# Fitting a minibinder to a pyrin domain

Let's begin with a phenylalanine. It sits on a target helix beside an arginine and near a leucine, offering a greasy surface with a positive charge at its edge. The target is a pyrin domain-containing protein from Percomorphaceae, possibly just one domain of it, and our binder has 93 residues. Every structure here is computed, and so is every verdict on whether a swap helps, hurts or preserves binding.

The target: LGASSDSTCRIMLNRLGSEDLKTFQRFLSLRTDPISVSRLEAADRTRTVDLMVQKYHAEGAKEVTEEILRKMSYNQLAAALNKS

The starting binder: DPLPSEEYLEELEEFAEDLLKMVKEDYAEVKALGDEEVDRAFRRFMRAYRRFMRRFRRAVGGERIPLKEIERLQRNVLEAGEGFLEEVLAARQ

A model of the two together, with the target as the first chain:
């Protein structure tokens, strides 16, 4: 279950283009209980997922990913995450 | 009421400076659009940022400001920053 949530986050972030990853990271730095801009600077997709799981744990990271993708108008990706 | 440590204040200052730089860079990219909602959101962010920094600088200067108050002002900055980012994304659509 936790592994499924972690794998889902990795899949979703891997599908983001570089501009969308940058936007995703901006939302991570602007949300409540943020990940700092400096920690996300130069972070690739793998590092970004690791930081989210470290801070929010597996289920929290999935919830944060869904929240941010919804704000980025990635409704299809957010819906797919919920069905996983 | 707990007070912020010197280490916490130093980390928070770096966080705030990086955040301001990020927001200003994003605004510079879209300022020419003349989007009223973006401009309004930027001004709201700057107002929250200035309120945070005014209190923050007093805390660094030795004023006994509770940790909860610093955290509240930080939260206001983050919320205004998120609102600004959302307006930028909408304006780019």
């Amino acid at each position: 279950l936790g592994a499924s949530s972690d794998s889902t986050c990795r899949i979703m972030l891997n599908r983001l283009g570089s501009e969308d990853l940058k936007t995703f990271q901006r939302f991570l730095s602007l949300r409540t209980d943020p990940i700092s801009v400096s920690r996300l600077e130069a972070a690739d997709r793998t590092r970004t997922v690791d930081l989210m799981v470290q801070k929010y744990h597996a289920e929290g990271a999935k919830e944060v990913t869904e929240e941010i993708l919804r704000k980025m108008s990635y409704n299809q990706l957010a819906a797919a995450l919920n069905k996983s | 009421d707990p007070l912020p440590s010197e280490e916490y204040l130093e980390e928070l200052e770096e966080f705030a400076e990086d955040l301001l730089k990020m927001v200003k860079e994003d605004y510079a990219e879209v300022k020419a659009l003349g989007d009223e909602e973006v401009d309004r959101a930027f001004r709201r962010f700057m107002r929250a940022y200035r309120r945070f920094m005014r209190r923050f600088r007093r805390a660094v200067g030795g004023e006994r400001i509770p940790l909860k108050e610093i955290e509240r002002l930080q939260r206001n900055v983050l919320e205004a920053g998120e609102g600004f980012l959302e307006e930028v994304l909408a304006a780019r659509q």

The binder's first and third helices face that patch, the target's Arg26, Phe27 and Leu30. Each step makes its swaps in the best design so far and is compared with it.

## 1. Leu78Tyr/Glu86Phe

The Leu78Tyr/Glu86Phe mutation is predicted to compromise affinity severely. On helix 3, Tyr78 keeps leucine's contacts with target Leu30 and Pro34 and adds Arg31 and Thr32. Phe86 stays against target Phe27 and gains a backbone hydrogen bond to Asn75. These richer contacts don't explain the loss.

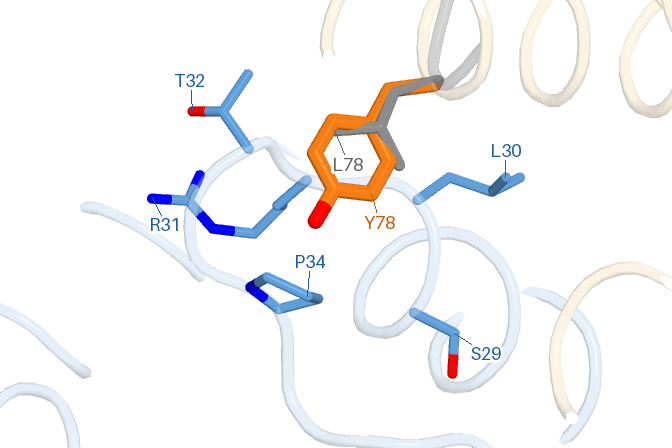
Leu78Tyr near target Leu30, Arg31, Thr32 and Pro34, with the old side chain gray, the new one orange and target residues blue. Here and below, any dashes link polar atoms that lie close in one sampled model; the description keeps to bonds found in a majority of the models.

## 2. Met22Trp/Gly81Leu

What Met22Trp/Gly81Leu does to predicted binding is reduce it sharply. Met22, on helix 1, lies against target Arg26, Leu30 and Val37, while Gly81, on helix 3, just grazes Leu30. Enlarging both may crowd that leucine, but the variant yields no reliable complex to inspect.

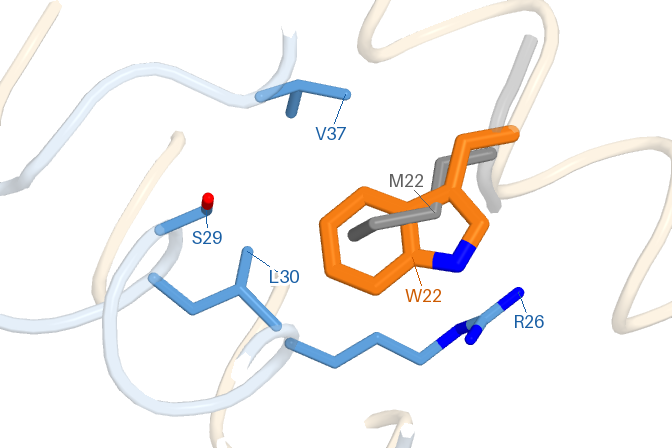
Met22Trp laid onto the earlier pose, beside target Arg26, Leu30 and Val37.

## 3. Met22Tyr/Glu82His

Here's my read on Met22Tyr/Glu82His: probably a large loss in predicted affinity. A rigid ring replaces the flexible methionine, and we remove the acid that rests on target Phe27 and forms a salt bridge with Lys71. Either could matter, and the variant's placement is uncertain.

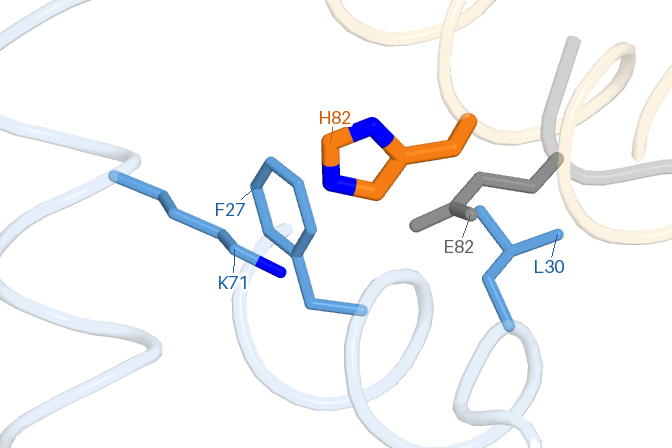
Glu82His with target Phe27, Leu30 and Lys71.

## 4. Asp26Lys/Glu86Asn

All told, Asp26Lys/Glu86Asn is predicted to bind far more weakly. The binder's Asp26, on helix 1, pairs with the target's Arg26, so lysine plausibly turns attraction into repulsion. The binder adopts another pose, with Lys26 against target Leu81 and Ser84, and Asn86 loses glutamate's hold on Phe27.

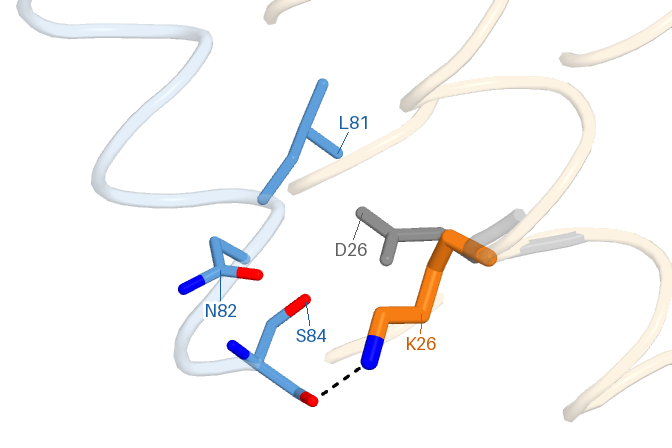
Asp26Lys near target Leu81 and Ser84, with the old binder laid onto the new pose.

## 5. Asp26Glu/Leu89His

The Asp26Glu/Leu89His mutation cuts predicted affinity drastically. Glutamate keeps the charge facing target Arg26 but lengthens its reach, and histidine puts a polar ring where helix 3 meets target Thr23 and Phe27. With no dependable pose, we can't apportion the blame.

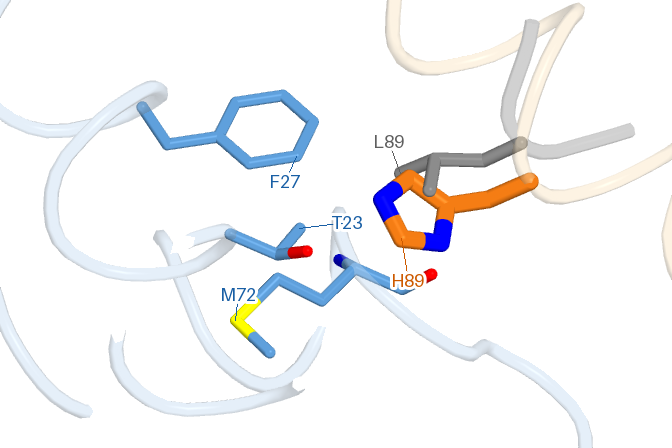
Leu89His with target Thr23, Phe27 and Met72.

## 6. Asp18Glu

What Asp18Glu does to predicted binding is essentially nothing. This helix 1 acid still leans on target Val37, and the longer side chain adds a hydrogen bond to the backbone of Ser38. That bond brings no clear benefit, so we keep the starting design.

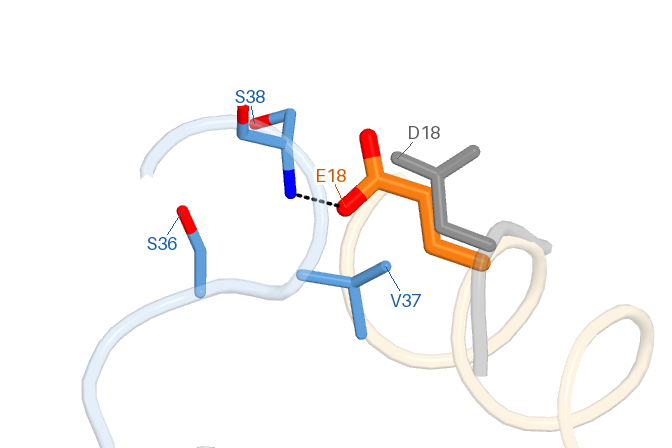
Asp18Glu beside target Ser36, Val37 and Ser38.

## 7. Glu82Met/Leu89Asp

My read on Glu82Met/Leu89Asp is a probable steep fall in computed affinity. Methionine cannot form the salt bridge to target Lys71, and aspartate puts a charge where leucine covers target Phe27. Both look costly, though the model can't place this variant convincingly.

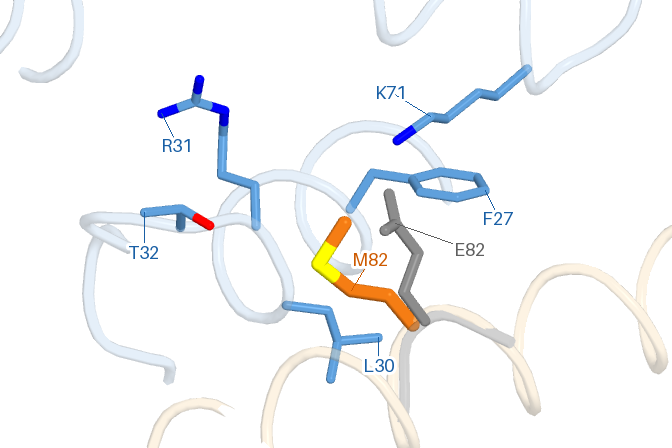
Glu82Met laid onto the earlier pose, near target Phe27, Leu30 and Lys71.

## 8. Phe15Leu/Glu82Ser

Altogether, Phe15Leu/Glu82Ser is expected to bind much more weakly. On helix 1, Leu15 retains phenylalanine's contacts with target Pro34 and Ser36. Ser82 hydrogen bonds to target Lys71 but gives up the salt bridge and the Phe27 contact, and binder Asp26 loses its packing against target Arg26. I suspect the serine, although it isn't tested alone.

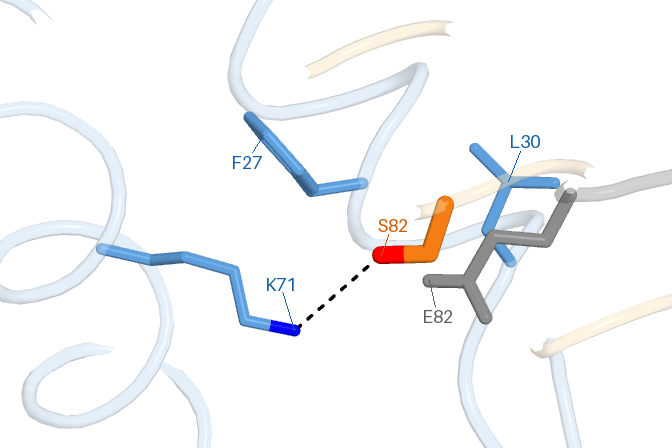
Glu82Ser with target Phe27, Leu30 and Lys71.

## 9. Asp26Tyr/Leu89Lys

The Asp26Tyr/Leu89Lys mutation is modelled to damage affinity badly. Target Arg26 loses its acidic partner, and a positive charge replaces the leucine beside target Thr23 and Phe27. No trustworthy pose emerges, so these remain possible causes only.

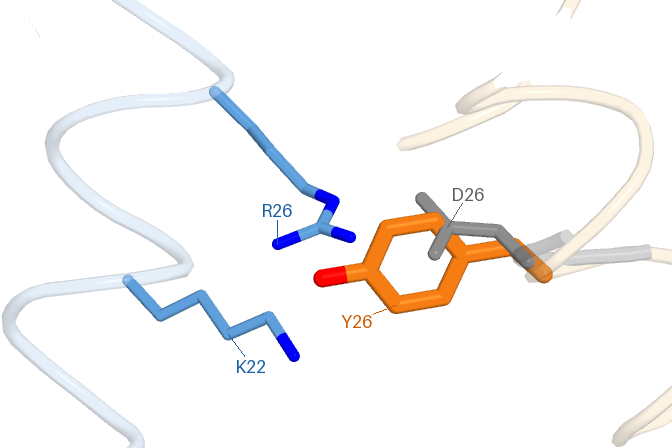
Asp26Tyr laid onto the earlier pose, near target Lys22 and Arg26.

## 10. Asp26Trp/Leu85Val

The predicted effect of Asp26Trp/Leu85Val is to reduce binding greatly. Again the salt bridge goes. Leu85, on helix 3, spans target Arg26, Phe27 and Leu30, and valine is shorter and less suited to a helix. It may leave a gap, but the docking is too uncertain to tell.

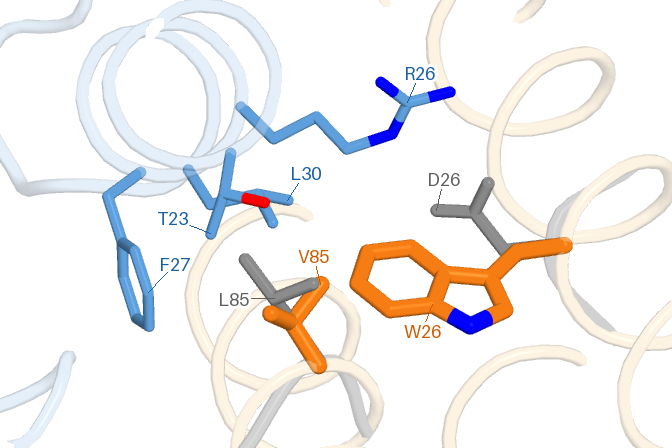
Leu85Val and Asp26Trp laid onto the earlier pose, with target Thr23, Arg26, Phe27 and Leu30.

## 11. Phe15His

Here's my read on Phe15His: probably a gain in predicted affinity. Histidine keeps a ring against target Pro34 and Ser36, and now touches Ser29 and hydrogen bonds to its backbone, which phenylalanine's side chain cannot do. A polar ring seems to suit this edge. Binder Leu19 also reaches Ser29, while Asp26 loses packing against target Arg26 but keeps the salt bridge. We carry His15 forward.

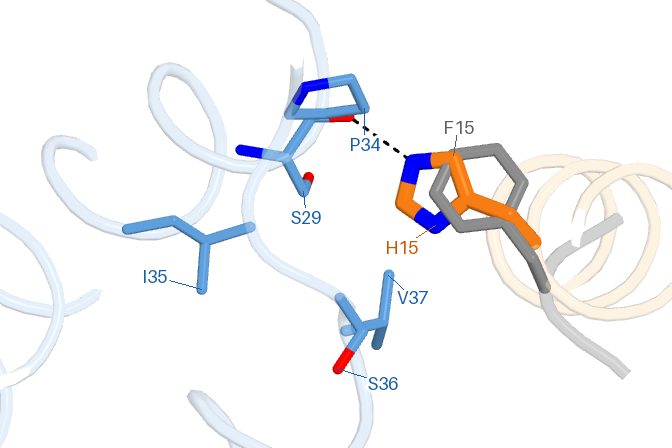
Phe15His beside target Ser29, Pro34 and Ser36.

## 12. Gln74Arg/Leu85Tyr

All told, Gln74Arg/Leu85Tyr is predicted to bind more strongly. On helix 3, Gln74 has no lasting partner, whereas arginine reaches target Thr32 and hydrogen bonds to its backbone. Tyr85 covers the same Arg26, Phe27 and Leu30 as leucine, perhaps more fully with its broad ring.

Nearby, binder Glu82 picks up target Leu30, and Leu89 picks up Met72. His15 sheds its packing against Ser29 and Ser36, and Leu78 leaves Pro34. Both swaps join the best design so far.

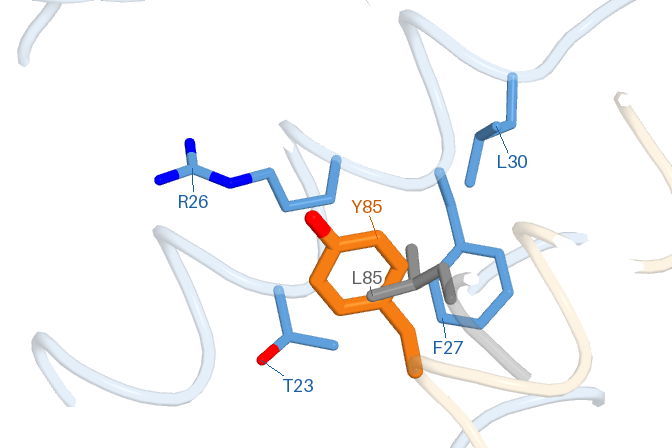
Leu85Tyr with target Thr23, Arg26, Phe27 and Leu30.

## 13. Arg74Phe

The Arg74Phe mutation is predicted to spare affinity. Phenylalanine loses both the contact with target Thr32 and the hydrogen bond, at no evident cost. That hints that Tyr85 matters more in the previous gain. Arg74 stays.

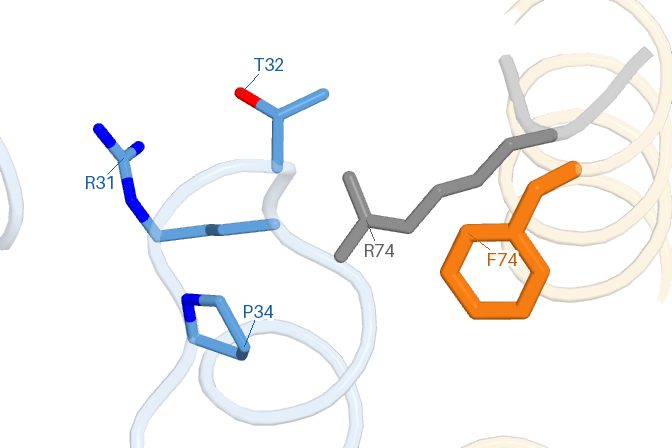
Arg74Phe near target Arg31, Thr32 and Pro34.

## 14. Asp26Met/Glu86Arg

What Asp26Met/Glu86Arg does to computed binding is lower it dramatically. We remove the acid paired with target Arg26 and reverse the charge beside target Phe27 and Asn75. Losing both acids may be unfavorable on this basic face, though there is no credible pose to check.

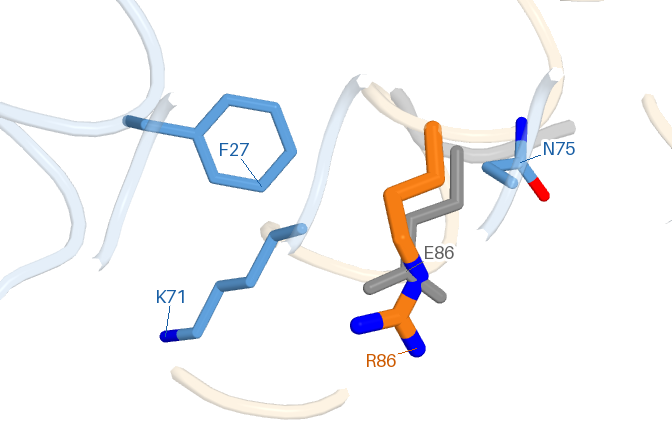
Asp26Met's companion swap, Glu86Arg, laid onto the earlier pose near target Phe27, Lys71 and Asn75.

## 15. His15Trp/Gly81Leu

I read His15Trp/Gly81Leu as a probable major loss in predicted affinity. Tryptophan may be too large to reproduce histidine's bond to target Ser29, and leucine again adds bulk beside target Leu30. The model settles on no clear arrangement.

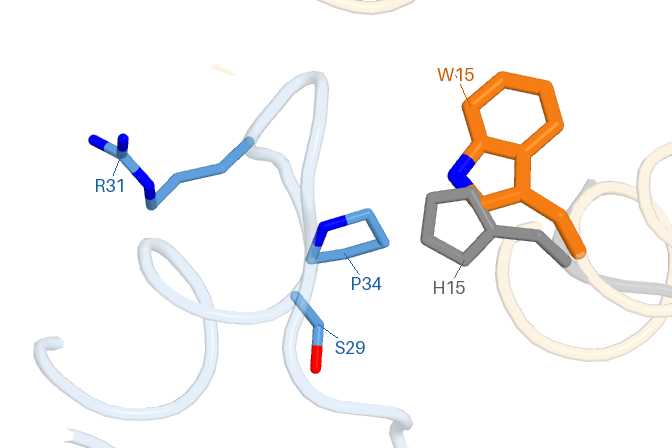
His15Trp laid onto the earlier pose, near target Ser29, Arg31 and Pro34.

## 16. Leu78His

On balance, Leu78His is predicted to bind no differently. Histidine stays against target Leu30 and adds hydrogen bonds to the backbone of Leu30 and Arg31, and binder His15 regains its packing with Ser29. Meanwhile, binder Arg74, Glu86 and Gln93 lose packing with target Thr32, Asn75 and Gln76, respectively. The changes may cancel, and we keep Leu78.

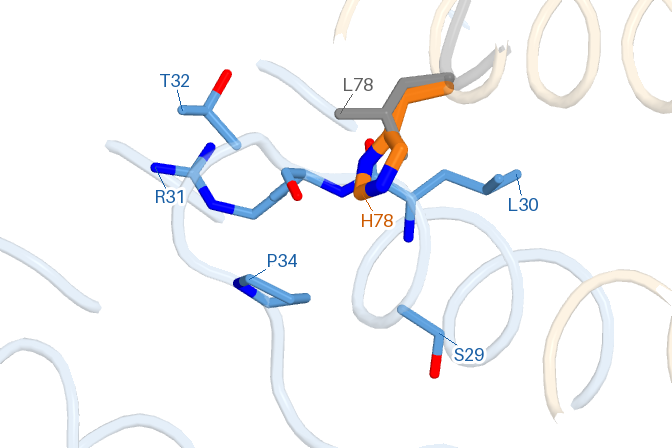
Leu78His beside target Leu30, Arg31 and Thr32.

## What this target wants

The best design overall carries Phe15His/Gln74Arg/Leu85Tyr. It is predicted to bind far better than the start, with a confidently modelled interface.

Its sequence: DPLPSEEYLEELEEHAEDLLKMVKEDYAEVKALGDEEVDRAFRRFMRAYRRFMRRFRRAVGGERIPLKEIERLRRNVLEAGEGFYEEVLAARQ

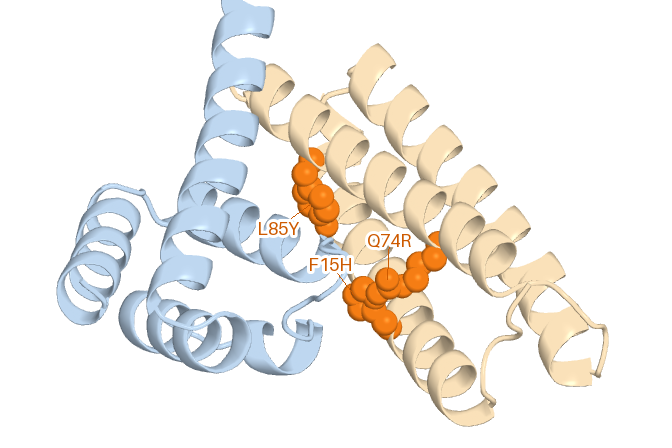
The final complex, with the target pale blue, the binder pale orange and the side chains that differ from the start as orange spheres.

The predictions favor nonpolar cover over the target's central patch: a tyrosine at binder position 85 across Arg26, Phe27 and Leu30, surrounded by Leu19, the flexible Met22 and Leu89. Around that, they favor keeping the salt bridges, binder Asp26 to target Arg26 and binder Glu82 to target Lys71, along with Glu86 beside target Phe27. At position 15, they favor a small polar ring that can bond to the target's Ser29 backbone.

Positions 18, 74 and 78 accept the single swaps tried, and extra hydrogen bonds there bring no clear reward. The predictions argue against bulk at 22 and 81, polar or charged side chains at 89, and replacing the acids at 26, 82 and 86. Each of those warnings comes from paired swaps, so treat it as a caution about that position, with its individual cost still unknown.